Side-chain substitutions in a nanobody against charged multivesicular body protein 1a

The starting design is a nanobody (VHH) of 116 residues, modeled against a helical surface of charged multivesicular body protein 1a from Plagiorchiida. The target sequence may represent just one domain of that protein.

Target: MVSVVRKQKYRIQRDINALQLQNKRVTADIKKRAKDGRLDEAKILARELVNSRKAVSRLYAAGAHLDCIISELNYQATTSKLTNSIQSATSVMKSMSALMKVSP

Starting design: QVQLVESGGGLVQPGGRLRLSCAASGFTSKIYKMQWYRQSPGTERELVAAIMSFSGFTDYGDSVKGRFTISRDNAKTTVYLEMNSLKPEDTATYYCSAVTEGGRYWGRGTQVTVSS

In silico complex, binder last:
Amino acid sequence: MVSVVRKQKYRIQRDINALQLQNKRVTADIKKRAKDGRLDEAKILARELVNSRKAVSRLYAAGAHLDCIISELNYQATTSKLTNSIQSATSVMKSMSALMKVSP
Amino acid sequence: QVQLVESGGGLVQPGGRLRLSCAASGFTSKIYKMQWYRQSPGTERELVAAIMSFSGFTDYGDSVKGRFTISRDNAKTTVYLEMNSLKPEDTATYYCSAVTEGGRYWGRGTQVTVSS
């Protein structure tokens, strides 16, 4: 169970890294188009950059929430020998789904 | 031979629903993000929804939150947009987009018309 949550955190970090690299490229593209007088195109890219930065912030927040889940799972493993592992897995999956907004 | 092919557009009454599909093929680079954009005549193109490839994290434009759902078929490179409670202001051409290490790719678009 903990390994599943850690794998999801790794995937979030990969998404953050990809977005930050893209944001750097988009920033340079905005500057180039603005210098060329293509202000409408620069404006579209600027809005995309704003949305992408918001997504990065939300991904960081999701990662932090997964850290809390990992801490809780480690605490449970330390303090008890659970006989209801299905109930624990369901709780983890519900928390991950709510954080990721993967399905309503 | 990279392609993004949208389908599922059409004419629908207010309050109705549609499901758009975008089939991605021919990509050799990893797709980091799939998105839906829309544009009405005389307006700027706007982001509707996005799904991140590694985590599956989703994001939505403010005007469509709670009404639209983006999803993908993990067995195929197909992305969907479920559109519920459609309004006349949702009338637009809807474009699929894929972001890769090699750049951004666009589909040709599919028309959605919500008419009272």
């Amino acid at each position: 169970m903990v390994s599943v949550v850690r794998k999801q955190k790794y995937r979030i970090q990969r998404d953050i890294n990809a977005l930050q690299l893209q944001n750097k490229r988009v920033t340079a593209d905005i500057k180039k188009r603005a210098k060329d007088g293509r202000l409408d195109e620069a404006k579209i890219l600027a809005r995309e950059l704003v949305n992408s930065r918001k997504a990065v912030s939300r991904l960081y927040a999701a990662g932090a929430h997964l850290d809390c889940i990992i801490s809780e799972l480690n605490y449970q493993a330390t303090t008890s020998k659970l006989t209801n592992s299905i109930q624990s897995a369901t709780s983890v999956m519900k928390s991950m789904s709510a954080l990721m907004k993967v399905s309503p | 031979q990279v392609q993004l092919v949208e389908s599922g557009g059409g004419l629908v009454q207010p309050g109705g629903r549609l499901r758009l599909s975008c089939a991605a093929s021919g990509f050799t680079s990893k797709i980091y993000k799939m998105q839906w954009y829309r544009q009405s005549p005389g307006t700027e193109r706007e982001l509707v929804a996005a799904i991140m490839s590694f985590s599956g994290f989703t994001d939505y434009g403010d005007s469509v939150k709670g009404r639209f759902t983006i999803s993908r078929d993990n067995a195929k490179t197909t992305v969907y947009l479920e559109m519920n409670s459609l309004k006349p202001e949702d009338t637009a051409t809807y474009y699929c987009s894929a972001v890769t290490e090699g750049g951004r790719y666009w589909g040709r678009g599919t028309q959605v018309t919500v008419s009272s």

Residues are numbered sequentially along each chain, not by an antibody scheme. All structures and binding effects described here are computed, and none has been tested by experiment.

In the nanobody's CDR2 loop, Met52, Phe54 and Ser55 gather around target Asp15, Phe57 lies against target Arg58, Leu59 and Met100, and Asp59 pairs with target Arg58. From CDR1, Tyr32 touches target Ala18 and Lys33 touches target Leu19. In CDR3, Val99 rests on target Gln22 and Arg104 forms a salt bridge with target Glu48. The framework also takes part, meeting target Arg47, Glu48 and Asn51. Each mutant is built on, and compared with, the best design so far, called the working design.

The first mutant combines p.Lys30Ser in CDR1 with p.Arg104Gln in CDR3 and is predicted to bind far worse. Lys30 has no steady contact with the target, whereas Arg104 pairs with target Glu48, a salt bridge that neutral glutamine cannot form. The mutant has no reliable modeled pose, and the effect cannot be assigned to either substitution alone.

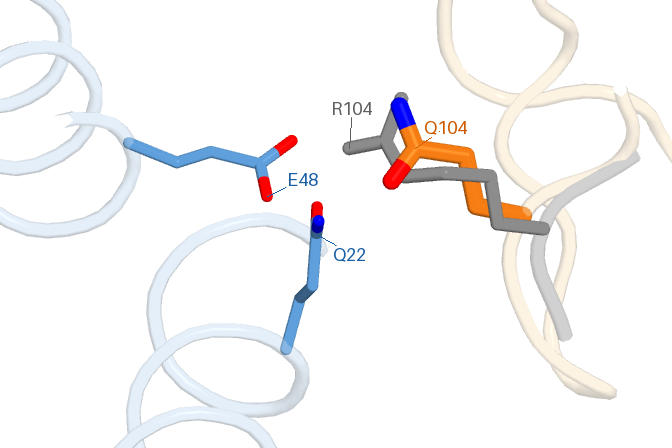
The p.Arg104Gln substitution laid onto the earlier pose near target Gln22 and Glu48, with the old side chain gray, the new one orange and target residues blue. The close-ups each come from a single predicted structure, whose polar contacts are dashed; the discussion ignores those that don't recur across predictions.

With p.Met52Phe in CDR2, predicted affinity is essentially unchanged. Phenylalanine keeps methionine's contacts with target Asp15 and Leu19 and also reaches target Ala55, while framework Tyr37 loses its hydrogen bond to target Glu48. The site appears to accept either hydrophobic side chain, and the working design retains Met52.

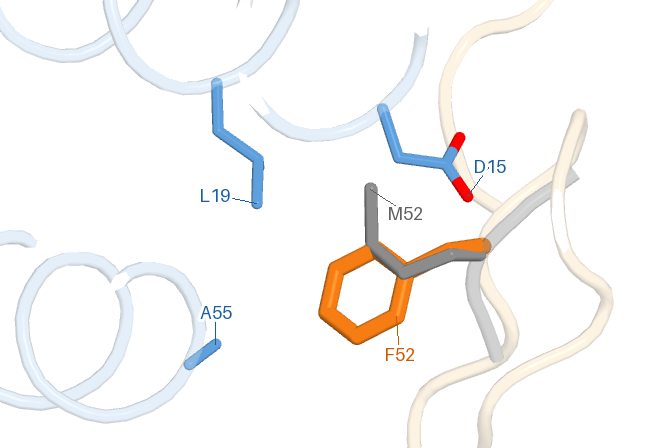
The p.Met52Phe substitution with target Asp15, Leu19 and Ala55.

The CDR2 substitution p.Ser55Gly is expected to reduce affinity sharply. Ser55 hydrogen-bonds through backbone atoms to target Gln8 and Asp15, bonds to Asp15 through its side chain as well, and nestles against target Arg11 and Ile12. Glycine removes the hydroxyl and makes the loop more flexible, either of which could explain why no dependable pose emerges.

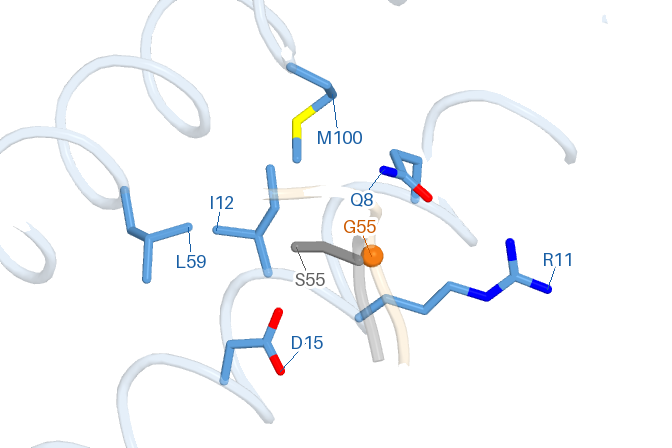
The p.Ser55Gly substitution laid onto the earlier pose, with target Gln8, Arg11, Ile12 and Asp15.

For p.Asp59Gln, also in CDR2, the predicted effect is positive. The salt bridge to target Arg58 gives way to a hydrogen bond with the backbone of target Asn51. Glutamine is longer than aspartate and can donate hydrogen bonds, and this may be worth more than an ion pair that competes with water. Gln59 enters the working design.

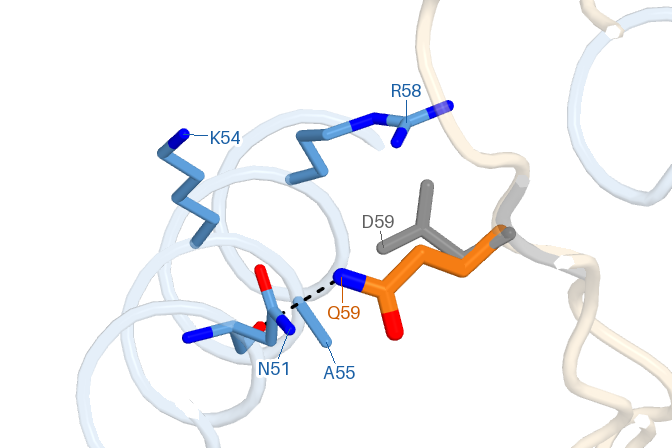
The p.Asp59Gln substitution with target Asn51, Lys54, Ala55 and Arg58.

A mutant carrying p.Ser55Thr underperforms badly in silico. Threonine preserves the bonds to target Asp15 and the packing on target Arg11 and Ile12, but the backbone bond to target Gln8 disappears. Elsewhere, binder Lys33 leaves target Leu19, while binder Thr58 and Tyr60 gain contacts with target Arg58 and Ser103, respectively. The added methyl group may disturb how the loop sits, suggesting that a hydroxyl alone is not enough.

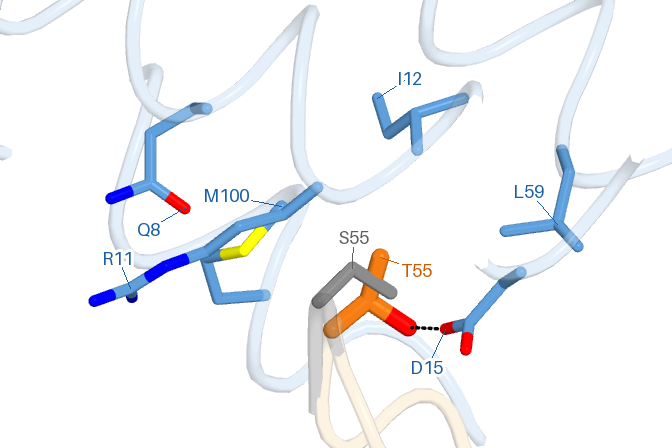
The p.Ser55Thr substitution with target Gln8, Arg11, Ile12 and Asp15.

Predicted affinity decreases steeply with p.Lys33Arg in CDR1. In the current working design, Lys33 lies along target Leu19 and forms a salt bridge with target Glu48. Arginine only grazes Leu19 and lacks that bridge, the whole pose shifts, and binder Ser55 loses its bond to target Gln8. The charge is conserved, so the broad guanidinium group probably fits less well than lysine's slender tip.

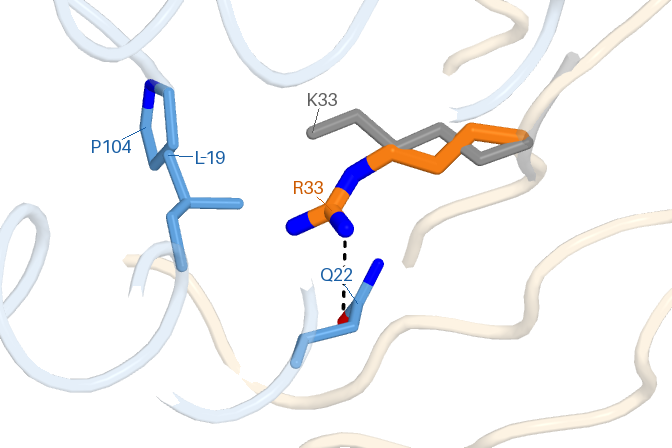
The p.Lys33Arg substitution, with the old binder laid onto the new pose, near target Leu19 and Gln22.

At the neighboring position, p.Tyr32Gln is expected to enhance affinity. Glutamine maintains tyrosine's contact with target Ala18 and adds a hydrogen bond to target Gln22. Binder Lys33 now bonds to Gln22 too, and binder Thr58 makes a backbone bond to target Arg58, although framework Tyr37 lets go of target Glu48. A flexible amide seems to suit this partly polar patch better than a large ring. Gln32 is carried forward alongside Gln59.

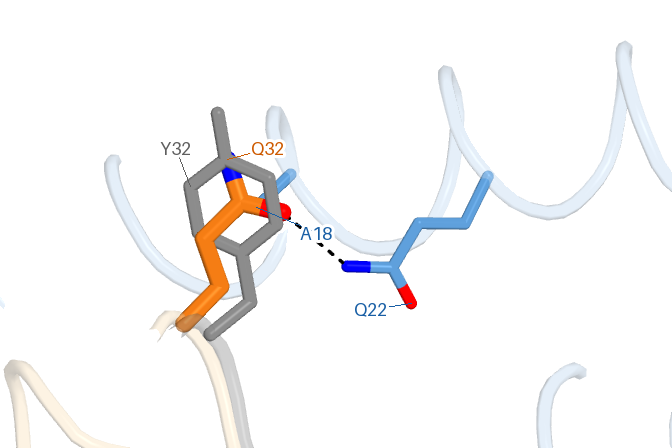
The p.Tyr32Gln substitution with target Ala18 and Gln22.

The p.Phe57Leu mutant, altered in CDR2, is predicted to bind worse. Leucine touches target Arg58 and Leu59 just as phenylalanine does, but farther away binder Lys33 and Val99 both lose contact with target Gln22. A flat ring may cover this surface better than a branched chain, though the local contacts do not explain the decline.

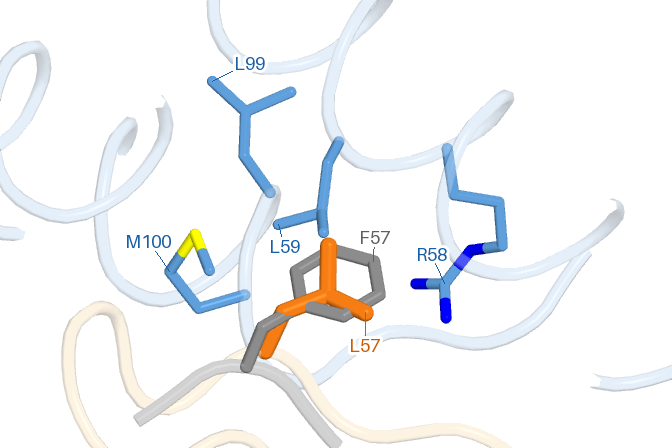
The p.Phe57Leu substitution with target Arg58, Leu59, Leu99 and Met100.

Introducing p.Ser55Pro has a strongly negative predicted effect. Proline has neither serine's hydroxyl nor a backbone NH, and its ring restricts the shape of the loop. These changes probably disrupt the bonding to target Gln8 and Asp15, and the modeled placement of the mutant is uncertain.

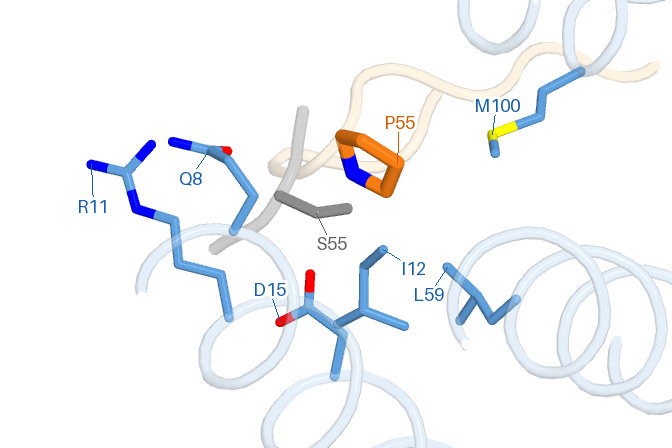
The p.Ser55Pro substitution near target Gln8, Arg11, Ile12 and Asp15.

In CDR3, p.Val99Ile underperforms the working design in silico. Like valine, isoleucine rests on target Gln22, and its extra carbon finds no new partner. Binder Gln59 gains packing against target Asn51, but binder Lys33 loses its hydrogen bond to Gln22. The added bulk may unsettle that bond without offering much in return.

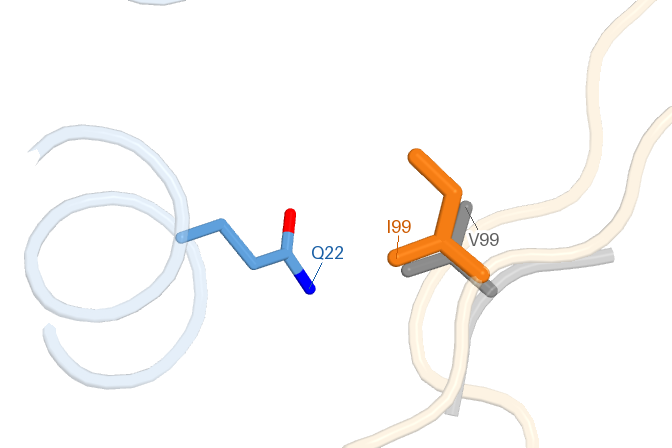
The p.Val99Ile substitution with target Gln22.

With p.Phe57Tyr, predicted affinity decreases. Tyrosine keeps the contacts with target Arg58 and Leu59 and extends to target Ala55 and Met100, while adjacent binder Thr58 loses its backbone bond to Arg58. The hydroxyl gains no hydrogen bond and may be unwelcome among largely nonpolar neighbors. Touching more of the target does not necessarily improve a prediction.

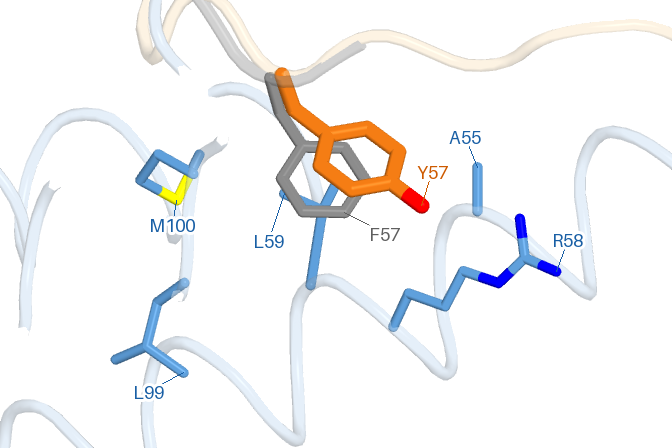
The p.Phe57Tyr substitution with target Ala55, Arg58, Leu59 and Met100.

The CDR2 substitution p.Ser53Arg is predicted to bind far worse. Ser53 only brushes target Asp15, so lost contacts hardly account for the result, and the mutant yields no trustworthy pose to inspect. A long, charged side chain might distort the loop that presents binder Phe54 and Ser55.

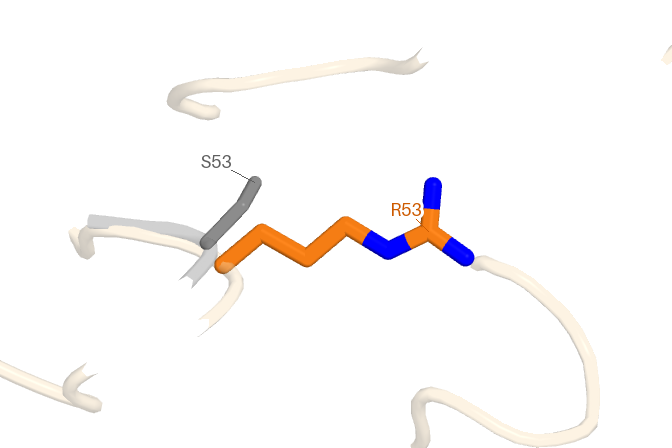
The p.Ser53Arg substitution laid onto the earlier pose, with no target residue close enough to be drawn.

A large reduction in affinity is expected from p.Ser55Trp. Serine occupies a close-fitting site among target Gln8, Arg11, Ile12 and Asp15. An indole ring probably cannot fit there and cannot reproduce the hydroxyl's geometry, and the mutant does not settle into a well-defined complex.

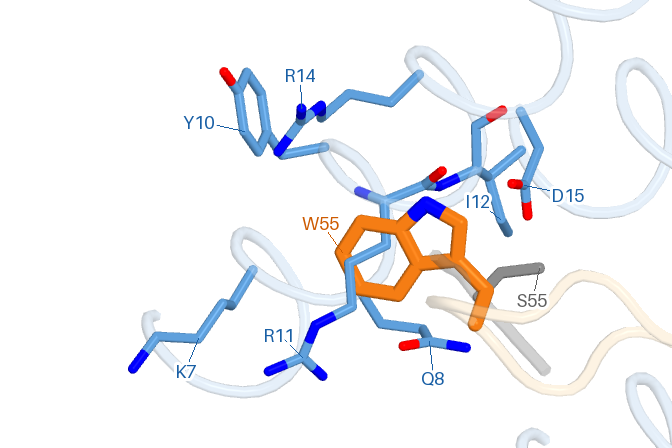
The p.Ser55Trp substitution laid onto the earlier pose, with target residues including Gln8, Arg11, Ile12 and Asp15.

For p.Ser55Asn, the predicted effect is strongly negative. Asparagine is polar and fairly small, yet no convincing pose is found to replace serine's arrangement at target Gln8 and Asp15. Together with glycine, threonine, proline and tryptophan, it suggests that the site depends on both serine's size and its hydrogen-bonding geometry.

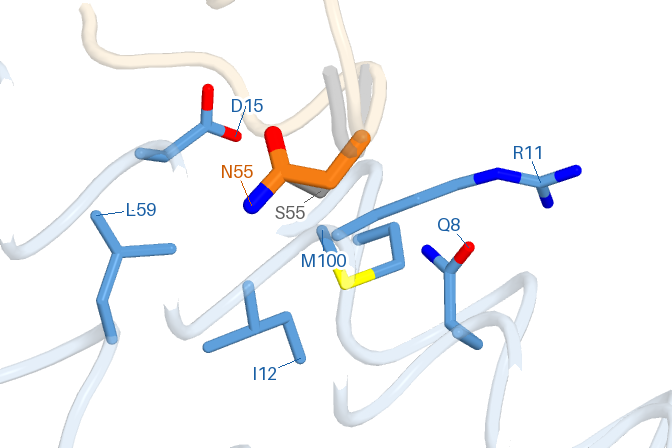
The p.Ser55Asn substitution laid onto the earlier pose, with target Gln8, Arg11, Ile12 and Asp15.

Predicted affinity decreases greatly with p.Met52Arg. Methionine packs against target Asp15 and Leu19, and although arginine could in principle pair with the aspartate, the mutant cannot be placed with confidence. Since phenylalanine is tolerated here, the likelier difficulty is burying a charge beside Leu19, rather than bulk alone.

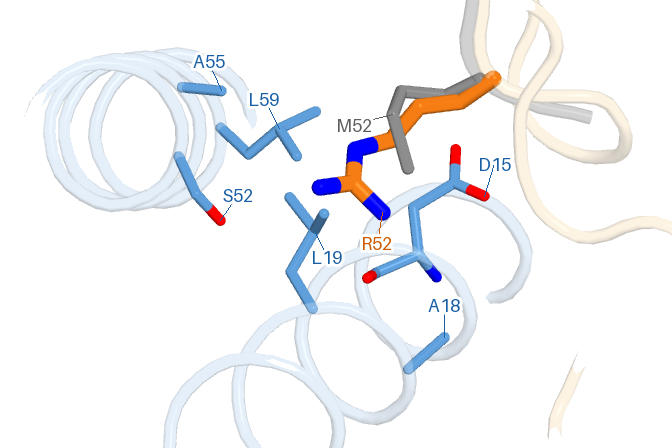
The p.Met52Arg substitution laid onto the earlier pose, with target Asp15, Ala18, Leu19 and Ala55.

The p.Lys33Leu mutant underperforms by a wide margin in silico. At this stage Lys33 packs on target Leu19 and hydrogen-bonds to target Gln22. Leucine could supply nonpolar contact but has no amino group, and its pose remains unresolved. Read with the arginine result, this suggests that the position needs both lysine's narrow chain and its charged end.

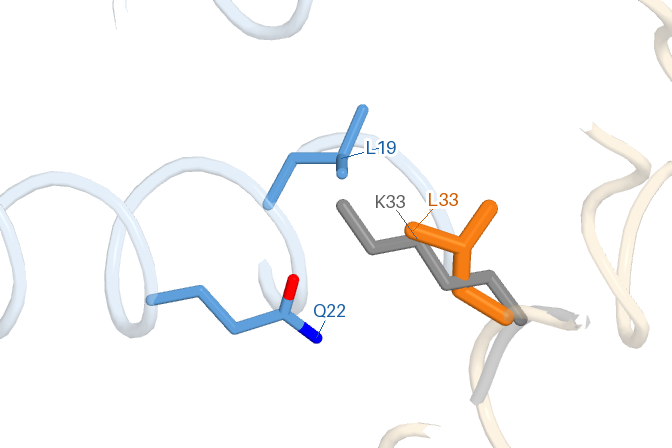
The p.Lys33Leu substitution laid onto the earlier pose, with target Leu19 and Gln22.

Combining p.Val99Tyr and p.Arg104Leu in CDR3 gives a mutant that is predicted to bind better. Whereas valine touches only target Gln22, tyrosine spreads across target Leu19, Gln22, Val26, Glu48 and Ser52 and hydrogen-bonds to target Asn23. Arg104 by now has only marginal contact with Glu48, and leucine instead packs against target Leu45 and Glu48.

The surroundings adjust as well. Binder Lys33 regains its salt bridge to target Glu48 and touches target Ser52. On the other side of the balance, binder Gln32 and Lys33 lose their bonds to target Gln22, binder Met52 leaves target Leu19, and binder Lys30 comes near the like charge of target Arg14. Fuller packing between the target's helices plausibly outweighs these costs, but the two substitutions cannot be credited separately. Both join the working design.

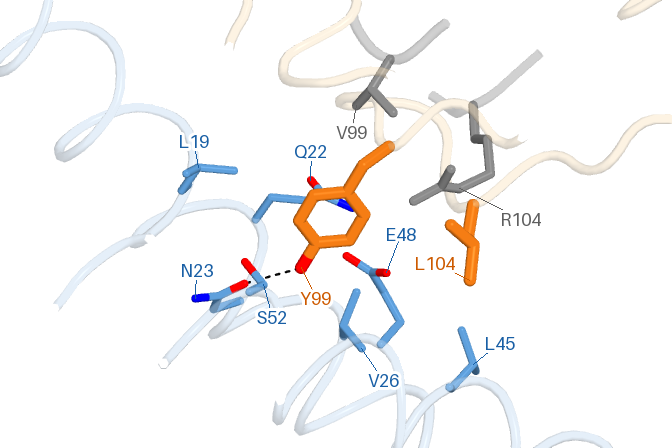
The p.Val99Tyr and p.Arg104Leu substitutions with target Leu19, Gln22, Asn23, Val26, Leu45, Glu48 and Ser52.

The CDR3 pair p.Tyr99Trp and p.Gly103Asp is expected to reduce affinity. Tryptophan keeps contact with target Gln22, Val26 and Glu48 and hydrogen-bonds to Glu48, but gives up target Leu19, Ser52 and the bond to Asn23. Gly103 lightly touches target Gln22, while aspartate has no lasting partner. Binder Gln32 recovers its bond to Gln22, Met52 trades target Ala55 for Leu19, Lys33 leaves target Ser52, and Lys30 moves away from target Arg14. A poorer ring fit, the loss of a flexible glycine or the new charge could each be responsible.

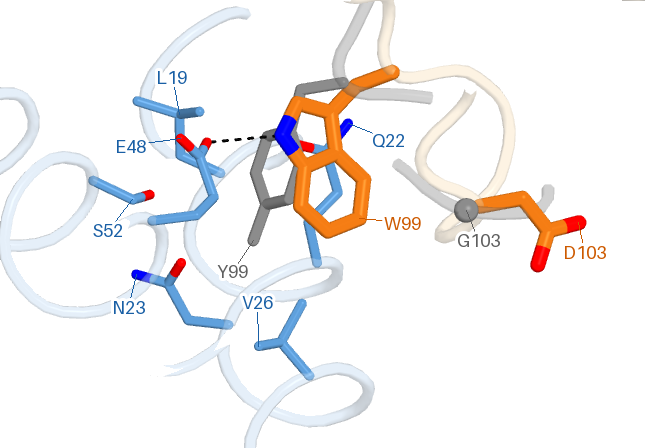
The p.Tyr99Trp and p.Gly103Asp substitutions with target Leu19, Gln22, Asn23, Val26, Glu48 and Ser52.

With p.Lys33Tyr, the nanobody is predicted to bind much worse. Lys33 now packs on target Leu19 and Ser52 while pairing with target Glu48. Tyrosine is neutral, wider and stiffer, and no credible pose is obtained. As with arginine and leucine, the replacement seems unable to match lysine's combination of shape and charge.

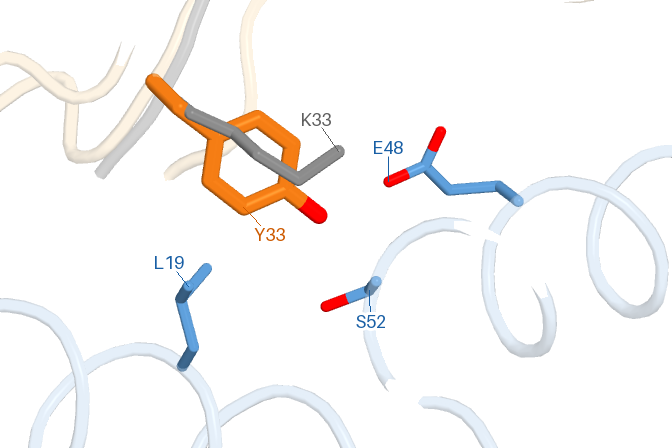
The p.Lys33Tyr substitution laid onto the earlier pose, with target Leu19, Glu48 and Ser52.

The best design overall carries p.Tyr32Gln, p.Asp59Gln, p.Val99Tyr and p.Arg104Leu. It far outperforms the starting design in silico, and its interface is modeled with confidence.

Final design: QVQLVESGGGLVQPGGRLRLSCAASGFTSKIQKMQWYRQSPGTERELVAAIMSFSGFTQYGDSVKGRFTISRDNAKTTVYLEMNSLKPEDTATYYCSAYTEGGLYWGRGTQVTVSS

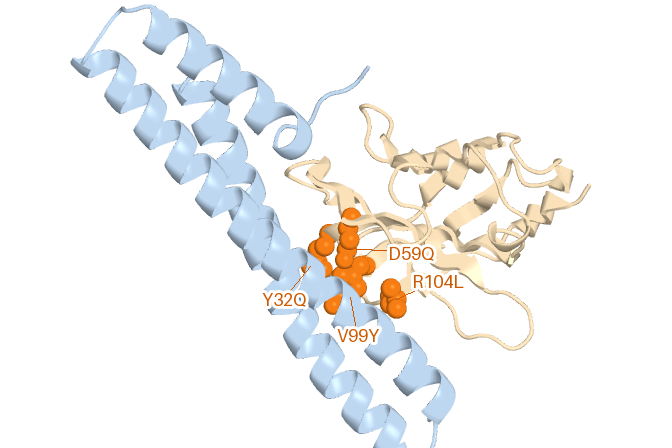
The whole final complex, with the target pale blue, the binder pale orange and the side chains that differ from the start as orange spheres.

Around target Gln8, Arg11, Ile12 and Asp15, the predictions favor an intact CDR2 with serine at binder position 55, where even threonine is poorly tolerated. They favor an uncharged hydrophobic residue at 52, serine over arginine at 53, and phenylalanine over leucine or tyrosine at 57, against target Arg58 and Leu59. At binder position 59, a neutral amide that reaches the backbone of target Asn51 is preferred to aspartate.

Around target Leu19, Gln22 and Glu48, they favor lysine at binder position 33 and glutamine over tyrosine at 32. Tyrosine at 99 and leucine at 104 are favored as a pair, supplying broad packing and a hydrogen bond to target Asn23. Binder Phe54, Gln35 and Thr100 and the framework residues Tyr37, Glu44, Arg45, Leu47 and Trp106 also contact the target in the final model, but their preferences are untested. The changes to avoid, on these predictions, are replacing Ser55 or Lys33, placing arginine at 52 or 53, and adding bulk that finds no suitable partner on the target.